# A minibinder for the lipoprotein VirB7

The target is the type IV secretion system putative lipoprotein VirB7 from Pasteurellaceae.

Target sequence: MKKYFLLLSSLTLLTGCAQLDAIKREVVPPSFTAKDFIGMWYCSSSYGDWNIITKEYYDIQPNGMMKNTGTVTAPLLSGGIDLKYEYSINAYWQIDGWYLVQKQAGKGKVVRKHDPRALAAMNKDPKLKQRELKLYNTFKNMASGNHSARRQIESVNATEFTTLANTSAEICSRVN

Starting binder: MFFFDDFFDLLLDLILKSGTASPEQRRAFRKLRRELRKERKKNPGKDPRKQRRLFLRFMKVMKKNKDLFQEALERFFE

Structure prediction before any mutation:
């Protein structure tokens, strides 16, 4: 996943070039269309230096629907032990200028998929078990919301696209 | 992921309630939280520069203060 990390680092280190590119986007229409995004994509995101990683499949359909299925892995239990959740969210999608716009359709699902190391730690320590329950309920509650996302499209070609949002950068590779 | 803006809003709230941040840090966290909420409510299709500036500010705040965010997360789950 060095490509994902390097993309995120490039976005944060090239502020001057990023400002010029953002000005250009205000006056120049994008070279891509909605057809460029149709299909199945494998996407990775990170959230700064926090070692919270999401890995998702986007099933972007020509009927204006998409399905996001994936995992979040985060070192939230104890001593760097990761918690892992699977999630599934349906959404409406469209291309609006330079943005991939996603609007949640219906309630999302969150399922625990913790590794044996995390399960063993929780079995030995009731406080860690309660910590995981609180996080799990937090994620479930958030997934039941009515969320929208507007992701700036940085680049797109036949095999890859990249986006930027408020708190993340994302690299997606087309799945054959 | 759709809801991580909500997750980071929660973390900022926990840090502000914990009382562990300096006055200067608290001002920065409140400003970031306000900008994050405002951007989520607006139609940002007109100004990609504002979204990019918010992303860069978020990354800077997270990098500079990751120990406070880690501490707040651990306290929230205790």

All structures here are computed, and every change in binding is a prediction rather than a measurement.

## The target face around Y47 and W50

The first variant changes the binder from F to Q at position 4, L to M at position 11 and K to E at position 66, where the old residues lie against target Y47, W50 and D49, respectively. It comes out behind the starting design in the prediction, so that design remains the incumbent, the best so far. Q4 adds a hydrogen bond to target S168 and M11 stays on W50, but E66 leaves D49. Losing a nonpolar ring and placing a negative charge near an aspartate are both plausible costs.

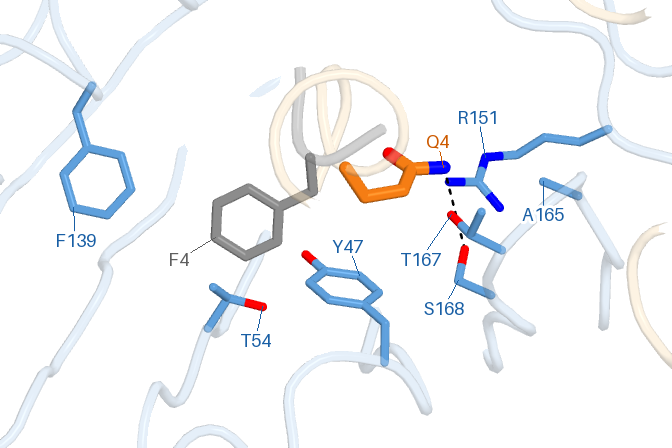
F to Q at binder position 4 near target Y47 and S168, with the old side chain gray, the new one orange and target residues blue. These views use one predicted model apiece and draw its polar contacts as dashes; the description keeps to bonds found in a majority of the models.

The next variant makes four substitutions: F to K at position 7, R to E at 53, F to K at 55 and L to V at 56. Binder F7 rests on target I52, F139 and M142, F55 spans L164 and N166 through A169, L56 touches T15, and R53 has no regular partner. The set is predicted to be strongly deleterious. The binder cannot be placed reliably, so its new contacts are unknown, but burying lysines in place of two well-packed rings is probably costly.

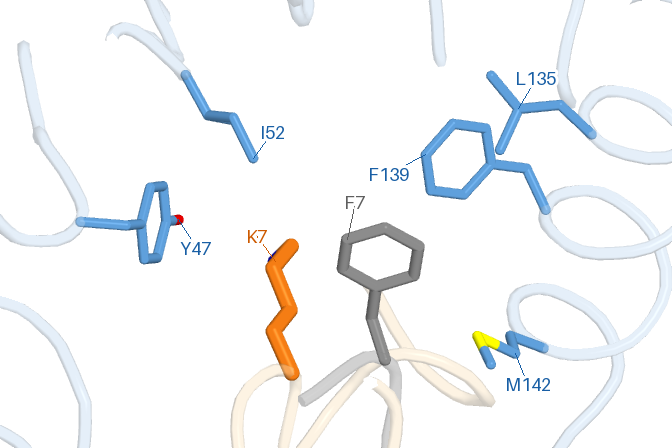
F to K at position 7, overlaid on the earlier design's pose, near target I52, F139 and M142.

Another variant changes P to G at position 44, which touches target R150, and L to Y at position 73, which touches target W50 and L76. The pair is predicted to be beneficial, and both enter the incumbent. G44 gives up most of its contact, while Y73 lies against W50 and P75 and hydrogen-bonds to the P75 backbone. A ring with a polar tip seems to suit this spot, although a more flexible loop may also contribute.

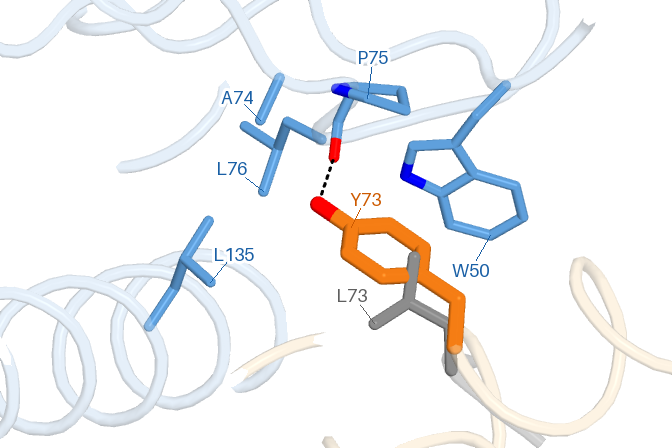
L to Y at position 73, beside target W50, P75 and L76.

## The target residues around Q152

Binder R52 forms a salt bridge with target E154 and a hydrogen bond with Q152, despite the nearby positive charge of R25, and binder L54 touches target N166. With R to K at position 52 and L to M at 54, the design comes out behind in the prediction. M54 retains its contact, but K52 trades both polar links for packing on target L164. Lysine may lack the reach and hydrogen-bonding capacity needed here.

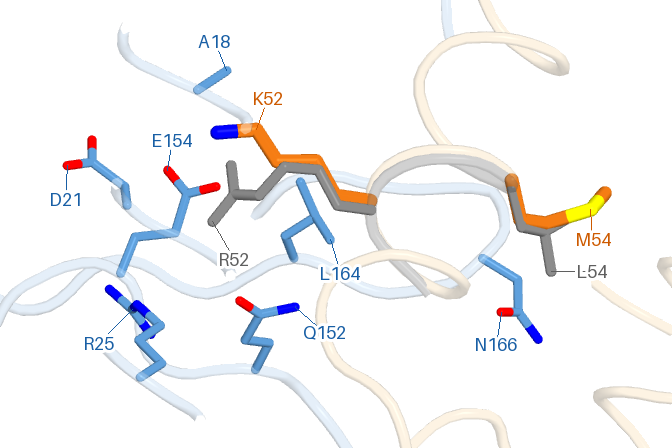
R to K at position 52 and L to M at 54, near target Q152, E154, L164 and N166.

D to S at position 47 replaces an acid close to target E26, and Q to F at 70 replaces a residue grazing target W50 and N51. The combination is predicted to be neutral and is not kept. S47 hydrogen-bonds to E26 and, through its backbone, to target Y99, while F70 finds little to touch. Packing lost by binder D6 and F7 may offset the relief of charge repulsion.

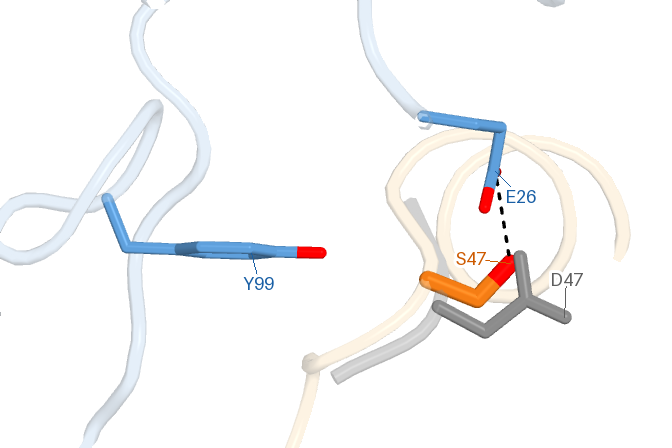
D to S at position 47, beside target E26 and Y99.

The following variant changes L to Y at position 10, which skims target T138 and M142, and Q to D at 51, which hydrogen-bonds to target Q152 and the R150 backbone while touching L164 and A165. It comes out far behind in the prediction. Y10 finds no lasting partner, and D51 exchanges the old network for target Y99. Aspartate is shorter and cannot donate hydrogen bonds as an amide does, which may explain the loss.

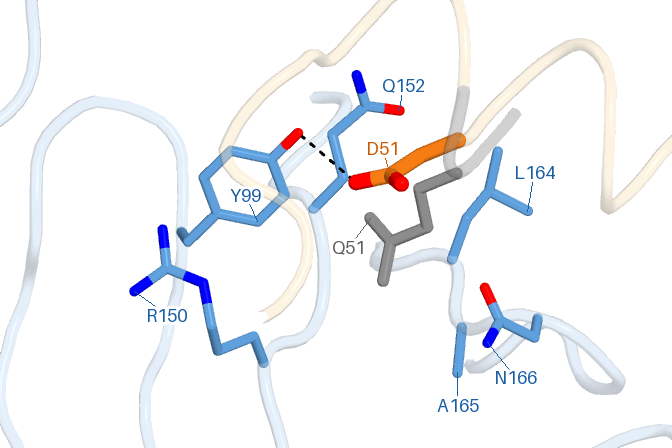
Q to D at position 51, among target Y99, R150, Q152, L164 and A165.

## The binder's ends and the surface around target H147

Three phenylalanines change together: F to L at position 2, F to M at 4 and F to L at 77. Binder F2 contacts target I89, A91, Q102, H147 and A149; F4 contacts Y47, I52 and V72; F77 contacts R131 and L135. This variant is predicted to be beneficial and becomes the incumbent. L2 now touches I89, Q102 and Q104, M4 keeps Y47 and I52, and L77 keeps R131. Each has fewer partners, so contacts alone do not explain the gain; smaller nonpolar side chains may simply fit more easily.

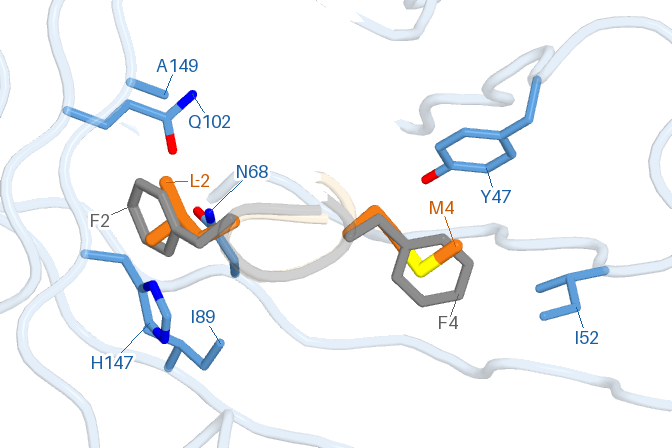
F to L at position 2 and F to M at 4, near target Y47, I52, I89 and Q102.

Next come F to M at position 3, D to L at 6, Q to V at 51 and F to V at 55. Binder F3 lies among target I89, F139, M142, A143 and H147, D6 touches M142 and H147, Q51 bonds to R150 and Q152, and F55 covers the stretch from L164 to A169. The prediction puts this variant far behind. M3 loses I89 and H147, L6 keeps its neighbors, V51 makes no hydrogen bonds, and V55 reaches only L164 through N166. The short valines probably serve their sites poorly, though no substitution can be singled out.

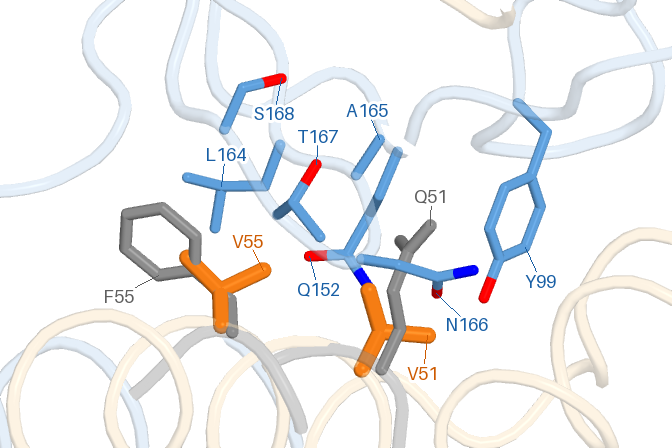
F to V at position 55 and Q to V at 51, beside target Q152 and L164 through S168.

A further variant carries M to Y at position 1, R to A at 40 and P to K at 48. Binder M1 packs against target T54, V72 and Y87, R40 brushes N166, and P48 touches E26 and bonds through its backbone to Q152. The effect is predicted to be neutral, leaving the incumbent in place. Y1 moves to target A149, R151 and S168, K48 reaches W98 and Y99, and A40 remains peripheral. Binder L2 takes over T54 and V72, suggesting that the terminus can rearrange at little cost.

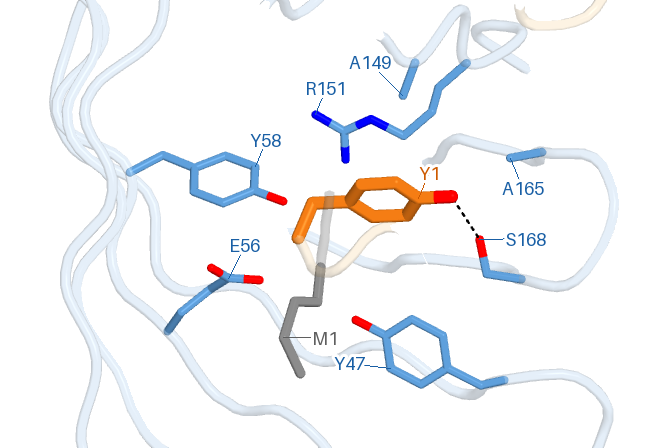
M to Y at position 1, near target E56, A149, R151 and S168.

Another set changes D to W at position 6, F to I at 7, L to I at 11 and R to Y at 52. The old residues contact, in order, target M142 and H147; I52, F139 and M142; W50; and E154. The result is predicted to be strongly deleterious. W6 hydrogen-bonds to H147 and I11 stays on W50, but I7 retains only M142, and Y52 turns toward target C17, L20 and L164. Thinner packing at position 7 and the lost salt bridge are likely contributors.

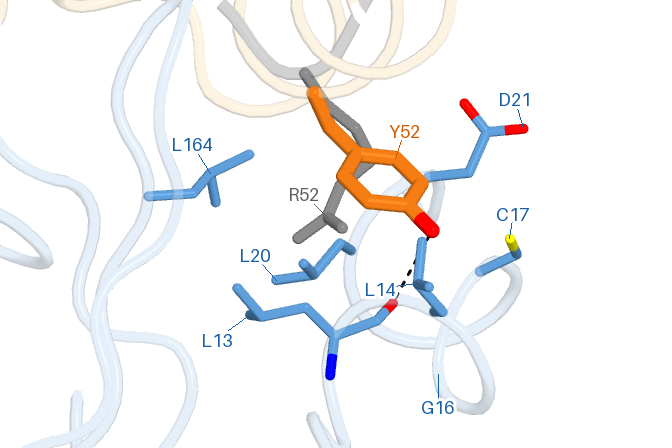
R to Y at position 52, near target C17, L20 and L164.

## The target loop at N166 and T167

Binder L54, F58 and F69 rest on target N166, T167 and W50, respectively. Changing L to F at position 54, F to Y at 58 and F to Y at 69 leaves the design level with the incumbent in the prediction, and none is kept. All three contacts persist, and Y58 adds a hydrogen bond to W50. Such a bond may merely replace one made with water.

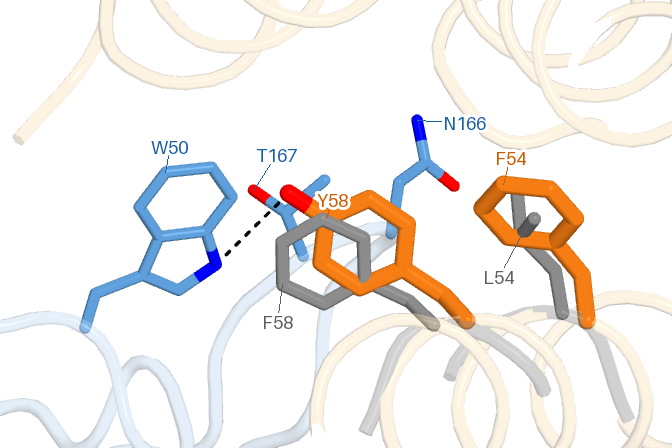
F to Y at position 58 and L to F at 54, beside target W50, N166 and T167.

F to N at position 3 removes the ring lying among target I89, F139, M142, A143 and H147, while E to D at 74 shortens the partner of target R131. This pair is predicted to be neutral and is not carried forward. D74 preserves the salt bridge, but N3 makes only glancing contacts. Binder M4 gains target M142 and L2 gains V72 and Y87, so neighbors may compensate for the missing ring.

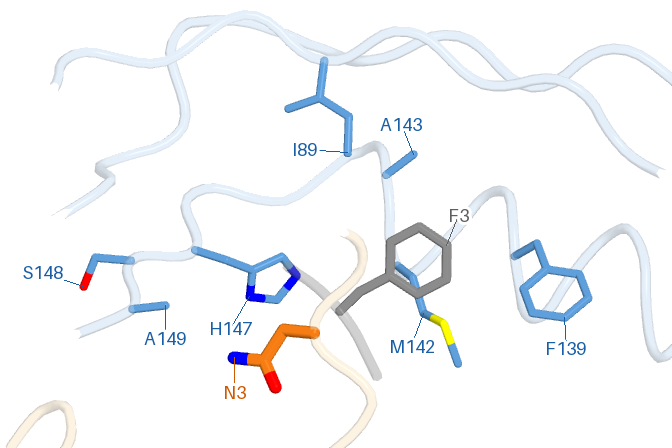
F to N at position 3, near target I89, F139, M142 and H147.

The next substitutions are L to M at position 36, K to S at 46, R to A at 49 and F to H at 55. Binder L36 touches target N166 and T167, K46 grazes Y99 and R150, R49 forms a salt bridge with E26, and F55 covers the stretch from L164 to A169. The variant comes out ahead in the prediction, and all four join the incumbent. H55 packs against L164 and S168 and hydrogen-bonds to the backbone of A165 and S168. M36 gains a backbone bond to N166, S46 settles on Y99, and A49 gives up the salt bridge. Histidine plausibly helps by combining a ring with polar atoms, although its share is not isolated.

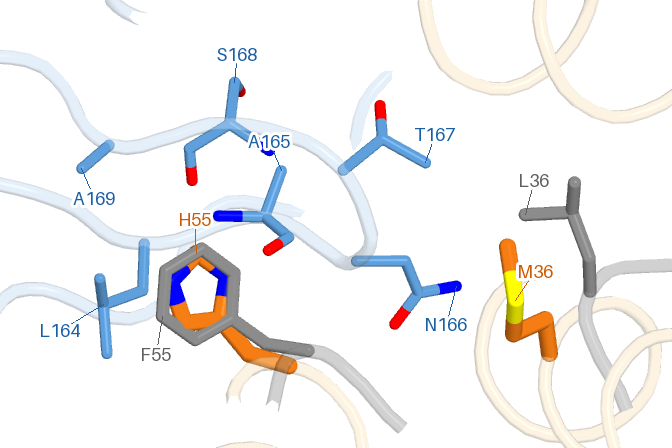
F to H at position 55 and L to M at 36, along target L164 through A169.

## The target contacts at H147, P75 and R25

Another variant changes D to S at position 6, F to W at 58, Y to F at 73 and L to M at 77. Binder D6 hydrogen-bonds to target H147, F58 touches T167, Y73 bonds to the P75 backbone, and L77 touches R131 and L135. It is predicted to be strongly deleterious. S6, W58 and M77 keep their partners, with W58 adding a bond to the T167 backbone, but F73 loses P75. The missing tyrosine hydroxyl and the lost charge at position 6 are both candidate causes.

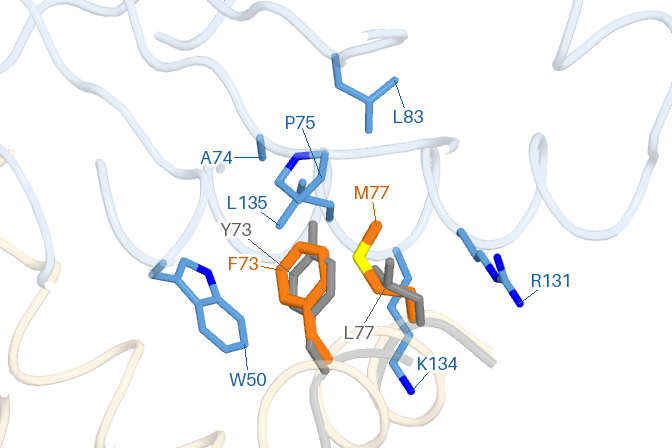
Y to F at position 73 and L to M at 77, near target W50, P75, R131 and L135.

D to L at position 6 replaces the hydrogen-bond partner of target H147, and E to I at 39 replaces a residue at the fringe of target Y99, R150 and N166. The design falls far behind in the prediction. L6 touches H147 without bonding to it, and I39 stays peripheral. Since serine and tryptophan bond to H147 yet also appear in poor variants, the carboxylate itself may matter.

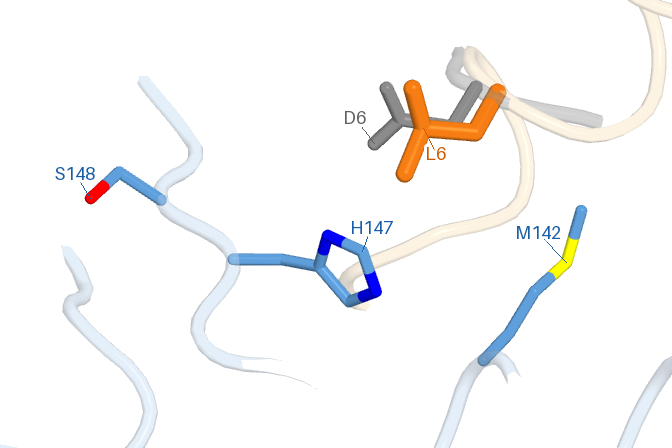
D to L at position 6, beside target M142, H147 and S148.

A further set comprises F to Q at position 7, R to K at 40, R to E at 52 and F to L at 58. Binder F7 lies on target I52, F139 and M142, R40 skims R150 and N166, R52 bonds to Q152 near R25, and F58 touches T167. This combination is predicted to be strongly deleterious. Q7 retains only M142, K40 remains marginal, and L58 shifts to N166. E52 gains a salt bridge with R25 but approaches the like charge of E154. That repulsion and the loss of nonpolar packing at position 7 probably outweigh the new bridge.

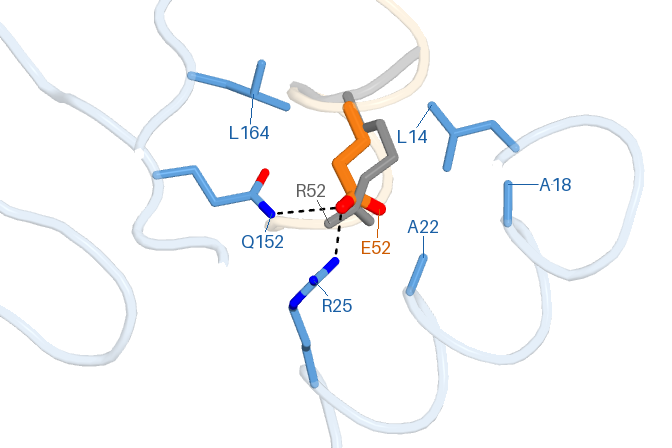
R to E at position 52, near target R25, Q152 and L164.

## What the target asks of a binder

The best design overall carries L2, M4, M36, G44, S46, A49, H55, Y73 and L77. It comes out far ahead of the starting binder in the prediction, with a confidently modelled interface.

Final binder: MLFMDDFFDLLLDLILKSGTASPEQRRAFRKLRREMRKERKKNGGSDPAKQRRLHLRFMKVMKKNKDLFQEAYERFLE

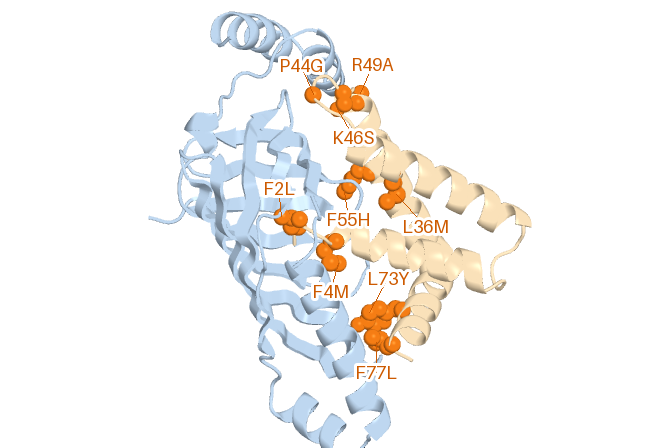
The final complex, with the target pale blue, the binder pale orange and side chains that differ from the start as orange spheres.

Because substitutions always come in groups, preferences at single positions are inferences. The predictions favor a nonpolar first helix, with phenylalanine at binder position 7 against target I52, F139 and M142, methionine at 4 against Y47, and F8 and L11 covering W50. Aspartate at binder position 6 is favored beside target H147. On the third helix they favor side chains that combine reach with hydrogen bonding: glutamine at 51 and arginine at 52 near target Q152, histidine at 55 against the backbone of A165 and S168, and tyrosine at 73 on W50 and P75.

Binder positions 1 to 3 appear more adaptable, and a salt bridge to target E26 seems dispensable. The predictions argue against smaller or polar residues at 7, short side chains at 51, lysine or valine at 55, and replacing D6 or R52. They also discourage trading established packing for an extra hydrogen bond or salt bridge.